# Fitting a nanobody to an EVE domain-containing protein

The surface this nanobody covers on its target, a bacterial EVE domain-containing protein, is made mostly of loops, with arginine and lysine side chains set among threonines and hydrophobic residues. Every structure and every effect on binding described here is computed rather than measured.

Target sequence: MRAYIFQSMPDRFDLSVKLSPQSADAWYATRYRTKMNPGDIVFFWMGGDPKFRGLYGWGTIQSLPYFKKEWNAWAVDIKYDVKFANHIRYEVLLKDHILREMLIFRVKIGTNFLLDDKQLKSLIGLISNMNQTIPNIYQNGN

Starting nanobody (VHH): EVQLVESGGGLVQAGGSLRLSCVASGITYLSFYMAWYRQPPGNERDWVATIEGDWTGYADSVKGRFTVSRDNAKNTLYLQMNSLEPEDTATYYCWDDDREIWGQGTLVTVSS

Computed backbone of the complex, before any changes:
Amino acid sequence: MRAYIFQSMPDRFDLSVKLSPQSADAWYATRYRTKMNPGDIVFFWMGGDPKFRGLYGWGTIQSLPYFKKEWNAWAVDIKYDVKFANHIRYEVLLKDHILREMLIFRVKIGTNFLLDDKQLKSLIGLISNMNQTIPNIYQNGN
Amino acid sequence: EVQLVESGGGLVQAGGSLRLSCVASGITYLSFYMAWYRQPPGNERDWVATIEGDWTGYADSVKGRFTVSRDNAKNTLYLQMNSLEPEDTATYYCWDDDREIWGQGTLVTVSS
Repeated sequence: MRAYIFQSMPDRFDLSVKLSPQSADAWYATRYRTKMNPGDIVFFWMGGDPKFRGLYGWGTIQSLPYFKKEWNAWAVDIKYDVKFANHIRYEVLLKDHILREMLIFRVKIGTNFLLDDKQLKSLIGLISNMNQTIPNIYQNGN
Repeated sequence: EVQLVESGGGLVQAGGSLRLSCVASGITYLSFYMAWYRQPPGNERDWVATIEGDWTGYADSVKGRFTVSRDNAKNTLYLQMNSLEPEDTATYYCWDDDREIWGQGTLVTVSS
């Protein structure tokens, strides 16, 4: 099981409005197509203006990547599972020694960013410490 | 059999401009995600610019000066570099994400 950050911009897809728990959507799967599987976790990032920049919730991949003719691009189906009560600001993530090394802080464009195991563990811990809902597989800890 | 070939590098005075090209051969299309990286002398390869579909983005050090674009009919990725600075001196590499390949690089030297 792997985890990703999926990034949007406010003027293209405003996560503060459009992220609705239990709803579904398709997203570009332009990178990591051979690694994505149903059940993989996605954390949703809104880029751009620092005022909005950060994580807004998470969801789960529902399909293998497929070629979506309407986009002339590869896509994956997503279910939105959790919308955070307040977005987690990017500055909070930068204070974490492990999370500051996430690819999205170095390469600021692209839809799909893979999280390594240390980054995922740290992110789950941070979300839990902020009293936000985490994926069920982590809720009983170790 | 699949190759990326960068060109357009050279020696330029500070404040000048260059246009880099990356031509793909052995394939019928560029990847949806393409990027430019650069490796300054004695340093690691650093991200410069990415194009994903119609979405473009840049490293802070080049934002406003460099523009990435592509011509899918010609299987060519471009990097327009304006207002060049000595710190832009590097070998520039093209990256095709689907195929996970680099080009051989083109050297850009910016003299003061």

Numbering is sequential along each chain and follows no antibody scheme. At the start, the binder's CDR1 lies against target Y28, T30, R31 and A73. CDR2 and framework W47 cover the target loop from V107 to T111, while binder D60, D97 and D98 form salt bridges with target K108, R31 and R33, respectively.

Each variant is made from, and compared with, the best design so far, called the template.

## 1. F32Y, T50N, T56V and D98Y

What happens when F32Y, T50N, T56V and D98Y alter all three CDRs at once?

The variant ranks far worse. In the template, binder F32 rests on target Y28, T30 and A73, binder T50 and, marginally, T56 meet target I109, and binder D98 pairs with target R33. The variant cannot be placed reliably, and no single edit can be blamed.

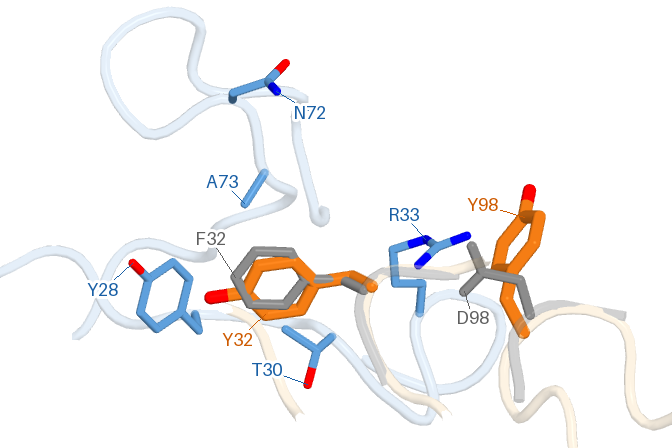
F32Y and D98Y are overlaid on the template's pose near target Y28, T30, R33 and A73, with old side chains gray, new ones orange and target residues blue. Each close-up shows one of several predicted models, with close polar atoms joined by dashes; the text counts only contacts that most of the models share.

## 2. F32R

How does F32R, in CDR1, fare alone?

It underperforms in silico. Arginine lies against the same target residues as phenylalanine: Y28, T30 and A73. The contacts therefore do not explain the loss, although a flexible, charged chain may fit less well than a flat ring in this template.

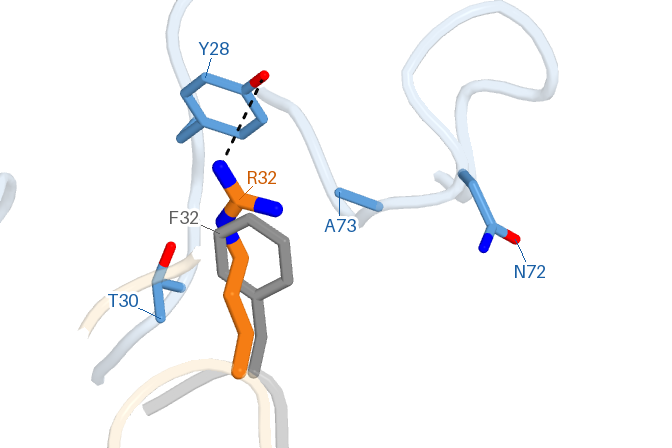
F32R is shown with target Y28, T30 and A73.

## 3. D97Y

What does D97Y do in CDR3?

It is predicted to diminish binding sharply. Binder D97 both leans on target R31 and forms a salt bridge with it, whereas the tyrosine variant has no dependable pose. Replacing a small acid with a bulky neutral ring probably removes a useful charge pairing.

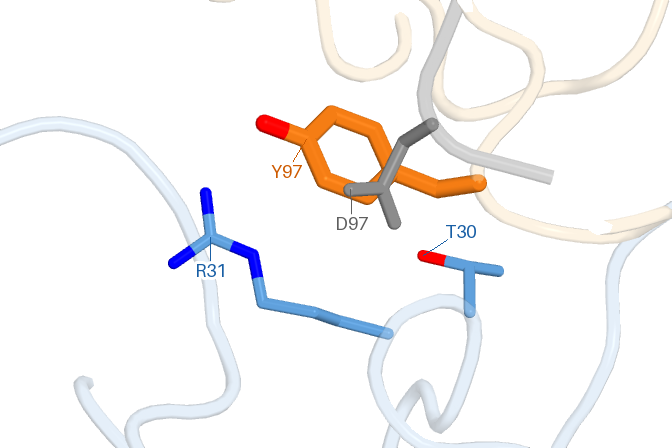
D97Y appears beside target T30 and R31.

## 4. D98W

What follows from D98W, one position along CDR3?

This variant ranks much worse. The aspartate's salt bridge to target R33 is given up, and the model is too uncertain to show what tryptophan touches. The starting design may rely on that bridge.

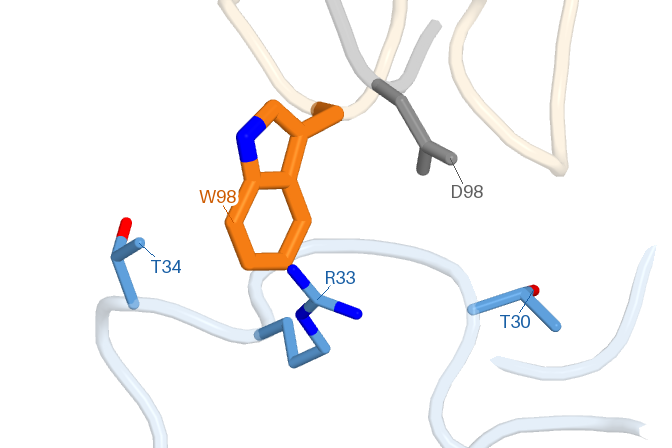
D98W is drawn with target T30, R33 and T34.

## 5. G57D

How does CDR2 respond to G57D?

The edit is predicted to be severely damaging. Binder G57 only grazes target I109, and with aspartate there the complex has no convincing arrangement. Glycine may leave room, or allow a backbone shape, that a side chain would deny.

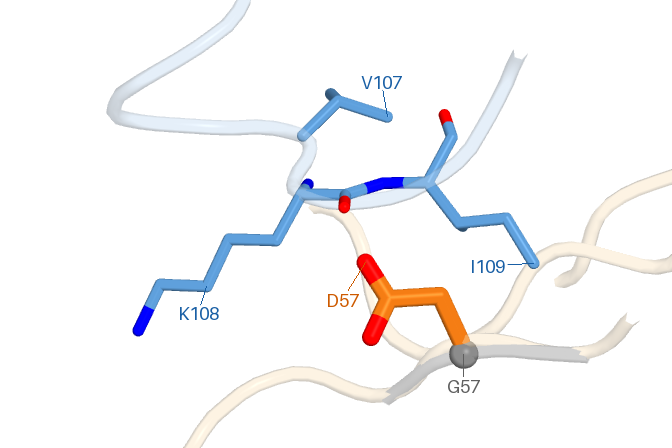
G57D is overlaid on the template's pose by target V107, K108 and I109.

## 6. T50S

What comes of T50S, which removes a methyl group from CDR2?

The variant outperforms the template in silico and replaces it. Serine keeps threonine's contact with target I109, and binder W47 gains one with target R106. The smaller side chain may let this target loop settle more comfortably against the nanobody.

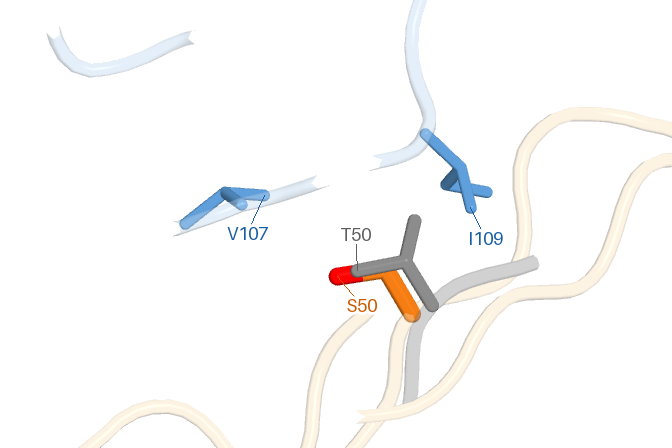
T50S is shown with target V107 and I109.

## 7. E52P

What is the effect of E52P in CDR2?

It ranks far worse. Glutamate fits against target T30, G110 and T111 and hydrogen-bonds to T111, including its backbone. Proline cannot make those bonds and touches only target I109. Binder F32 also loses target Y28, and binder W55 loses target Q7 and G110, suggesting that the disturbance spreads.

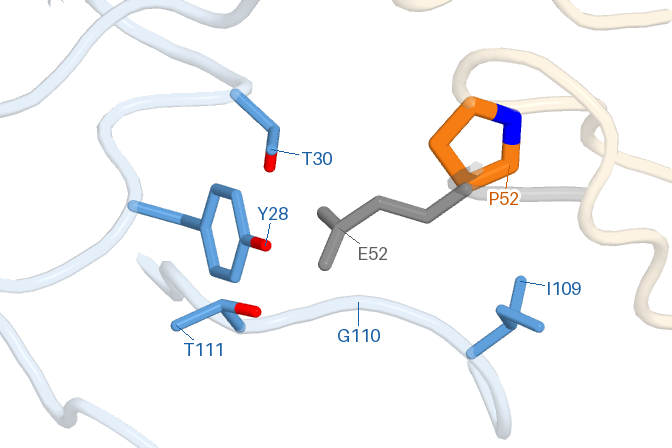
E52P appears among target Y28, T30, I109, G110 and T111.

## 8. G57L

How does G57L, a hydrophobic edit in CDR2, compare?

It underperforms heavily in silico. Glycine's faint contact with target I109 gives way to a complex that cannot be modelled with confidence. Since aspartate and leucine both fare badly, crowding or backbone shape is a likelier cause than charge.

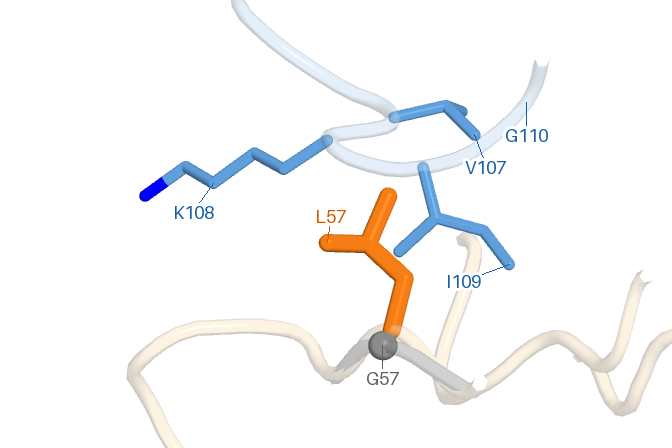
G57L is overlaid on the template's pose beside target V107 through G110.

## 9. Y58M

What does Y58M do at the end of CDR2?

It is predicted to boost binding, and joins T50S in the template. Tyrosine only brushes target I109, methionine has no consistent target partner, and binder W47 loses its contact with target R106. These changes do not account for the gain.

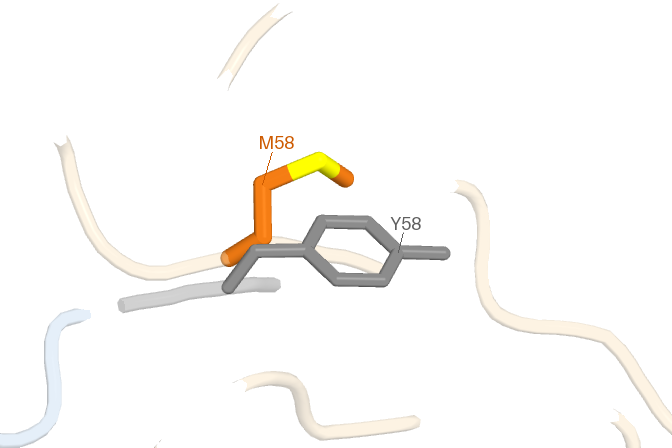
Y58M is shown with no target residue close enough to draw.

## 10. W55R

How does W55R, an exchange of ring for charge in CDR2, turn out?

The variant ranks worse. Tryptophan spreads across target Q7, M9, R12, I109 and G110, whereas arginine offers a hydrogen bond to target T111. Binder F32 also loses target Y28. Binder E52 gains a hydrogen bond to target T30 and binder E100 a salt bridge with target K35, but these apparently cannot repay the lost packing here.

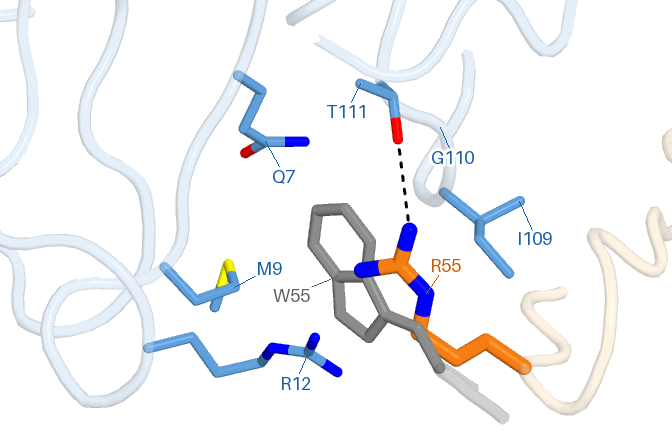
W55R is drawn with target Q7, M9, R12, I109, G110 and T111.

## 11. I51A

What happens when I51A shortens a CDR2 side chain?

The edit is predicted to diminish binding. Isoleucine's marginal contact with target I109 disappears, although binder Y33 gains a hydrogen bond to that residue's backbone and binder E52 gains one to target T30. The contacts leave the loss unexplained; isoleucine may help support CDR2 from within.

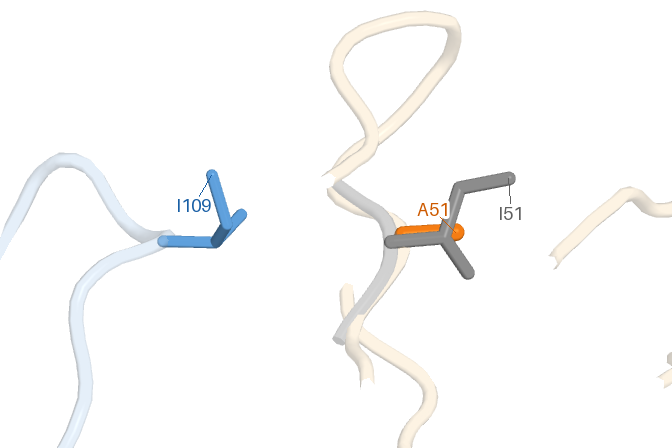
I51A appears next to target I109.

## 12. E52P

How does E52P behave now that the template carries M58?

It again ranks far worse. Glutamate's packing on target T30, G110 and T111 and its hydrogen bonds to T111 are removed, and this time no trustworthy pose emerges. Proline's rigid backbone may add to the cost in both templates.

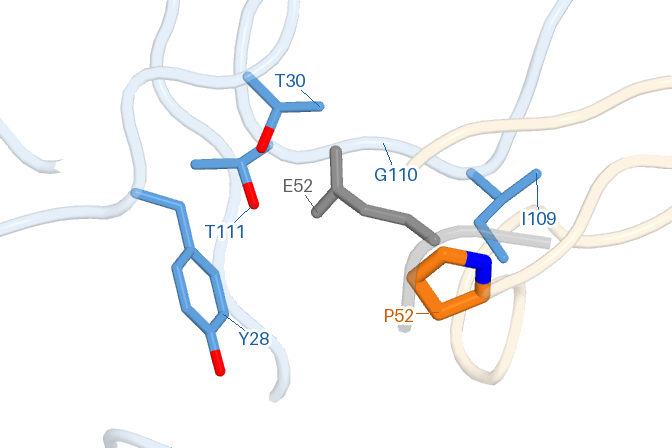
E52P is overlaid on the template's pose near target T30, G110 and T111.

## 13. E52D

What about E52D, which keeps the charge on a shorter chain?

It underperforms in silico. Aspartate hydrogen-bonds to target T30 but gives up G110 and T111. Binder F32 trades target Y28 for F67 and W74, binder W55 loses target Q7, and binder D97 gains a hydrogen bond to the backbone of target Y32. Glutamate's reach to target T111 seems to matter beyond its charge.

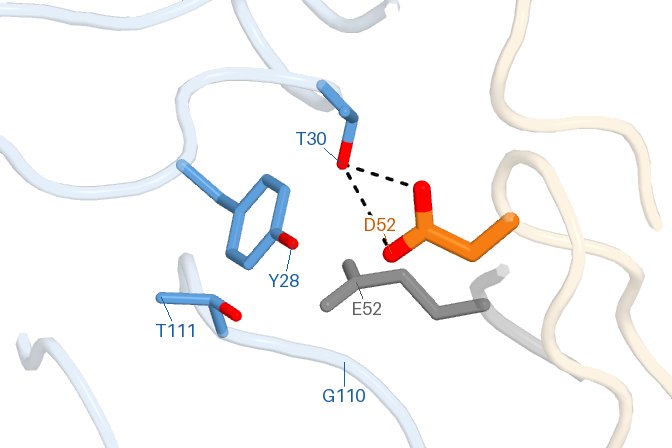
E52D is shown with target Y28, T30, G110 and T111.

## 14. F32H

How does F32H, a different ring in CDR1, compare?

The edit is predicted to be very damaging. Histidine keeps phenylalanine's contacts with target Y28, T30 and A73, and binder E52 adds a hydrogen bond to target T30. Nothing there explains so large a drop, though a smaller, more polar ring may suit this patch poorly.

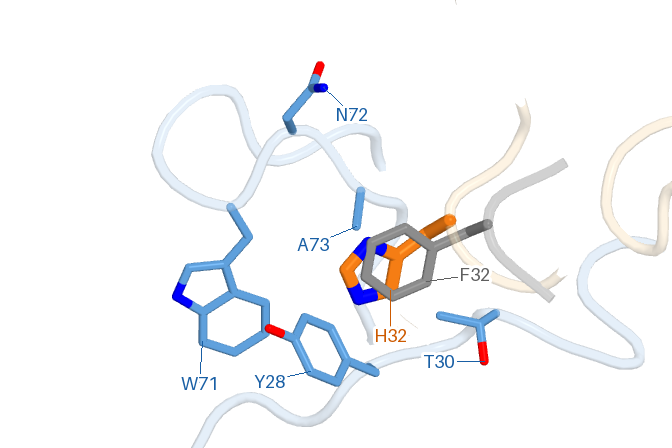
F32H is drawn beside target Y28, T30, W71 and A73.

## 15. D98W

What does D98W do in a template carrying S50 and M58?

It ranks better and is carried forward. In place of aspartate's salt bridge with target R33, tryptophan lies across target A29, T30, R31, R33, P65 and W74, and its backbone hydrogen-bonds to R33. Further hydrogen bonds link binder E52 to target T30, binder D97 to the backbone of target Y32, and binder E100 to target T34.

The broad indole ring plausibly repays the lost charge pair by covering more surface. The same edit ranks much worse in variant 4, so its value depends on T50S, Y58M or both.

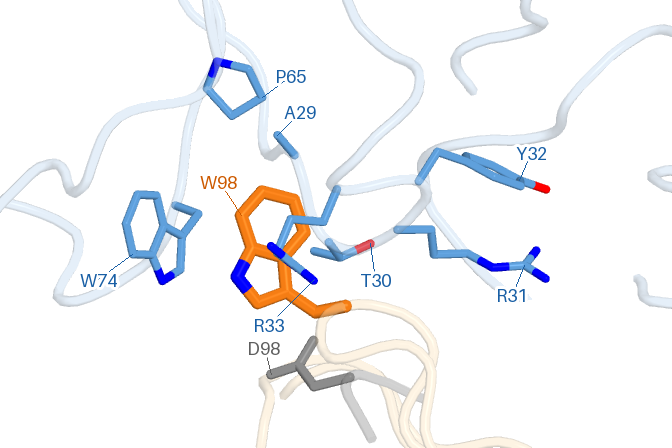
D98W appears among target A29 through R33, P65 and W74.

## 16. F32R

How does F32R fare with W98 in the template?

It underperforms by a wide margin in silico. Phenylalanine here rests on target Y28 and T30, while the arginine variant has no reliable placement. As a lone edit, arginine is disfavored in both templates tested, perhaps because it lacks the ring's packing.

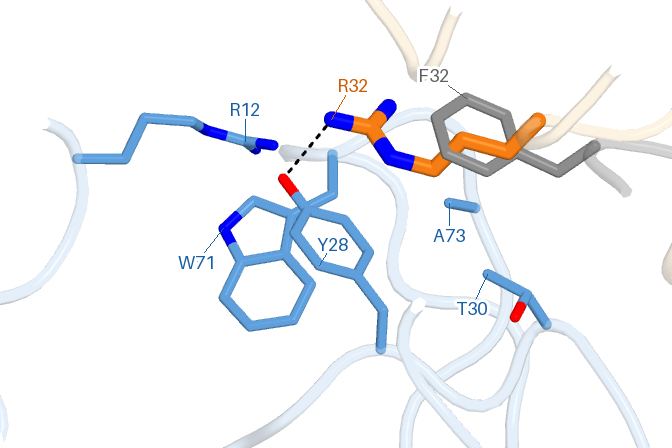
F32R is shown with target R12, Y28, T30, W71 and A73.

## 17. F32W, Y33T, I51V and W55Y

What results from F32W and Y33T in CDR1 together with I51V and W55Y in CDR2?

The combination is predicted to diminish binding greatly. In the template, binder F32 and Y33 together cover target Y28, T30, R31 and G110, binder I51 skims target I109, and binder W55 covers target Q7, M9, I109 and G110. The new contacts are too uncertain to read. Reshaping so much aromatic surface may spoil the fit, but the edits cannot be judged separately.

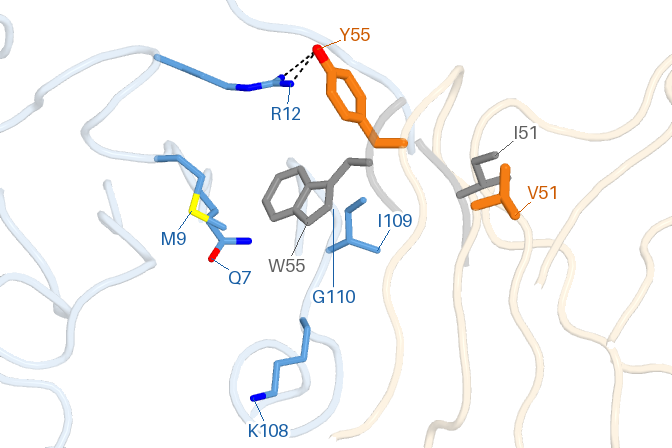
W55Y and I51V are drawn with target Q7, M9, R12, I109 and G110.

## 18. F32R, Y33W, W55R and W95Q

What results from F32R and Y33W in CDR1 together with W55R in CDR2 and W95Q in CDR3?

The combination is predicted to be advantageous and becomes the template. Binder W33 keeps tyrosine's contacts with target T30, R31 and G110 and extends to the hydrophobic V107 and I109. Binder R32 still rests on target Y28 and T30. Binder R55 gives up tryptophan's packing and sits near the like-charged target R12, which gains a salt bridge with binder D54. Binder position 95 has no lasting target contact before or after, and binder D97 loses its salt bridge with target R31.

Wider packing by W33 and the new charge pair may outweigh the costs, but no edit can be credited alone. F32R and W55R each rank worse singly, so their effects may be offset or altered in this company.

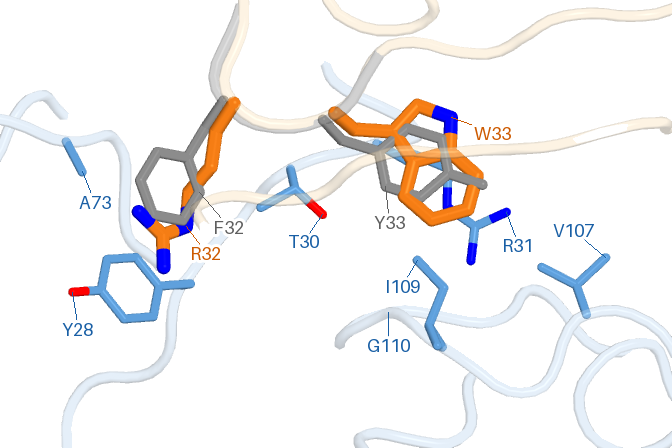
Y33W and F32R appear with target Y28, T30, R31, V107, I109 and G110.

## The resulting design and what the target wants

Variant 18 is the best design overall. It carries F32R, Y33W, T50S, W55R, Y58M, W95Q and D98W, ranks far better than the start, and has a confidently predicted interface.

Final sequence: EVQLVESGGGLVQAGGSLRLSCVASGITYLSRWMAWYRQPPGNERDWVASIEGDRTGMADSVKGRFTVSRDNAKNTLYLQMNSLEPEDTATYYCQDDWREIWGQGTLVTVSS

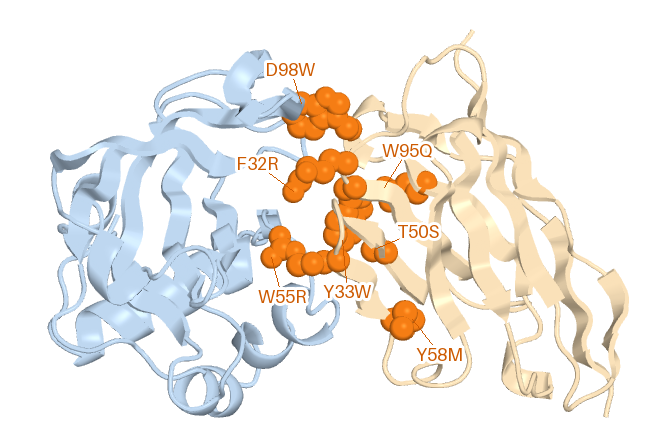
The whole final complex shows the target in pale blue and the binder in pale orange, with side chains that differ from the start as orange spheres.

The predictions favor broad aromatic side chains at binder positions 33 and 98. W33 spans target T30 and R31 and the loop around I109. W98 covers target A29 to R31, R33, P65 and W74, though its benefit appears only with binder S50 and M58 already present. Binder W47 and a small serine at 50 meet target V107 and I109.

Around this packing, the favored design sets acids against polar and basic groups. Binder position 52 does best with glutamate, long enough to hydrogen-bond to target T111. Binder D54, D60 and E100 pair with target R12, K108 and R33, while binder D97 holds to target R31 and the backbone of Y32.

The predictions argue against replacing binder G57 with aspartate or leucine, putting proline or aspartate at 52, cutting I51 to alanine, or placing tyrosine at 97. They also favor keeping binder F32 and W55 over the single replacements tried: arginines at these positions rank well only together, alongside W33 and Q95. An edit's predicted value against this target can depend on the rest of the binder.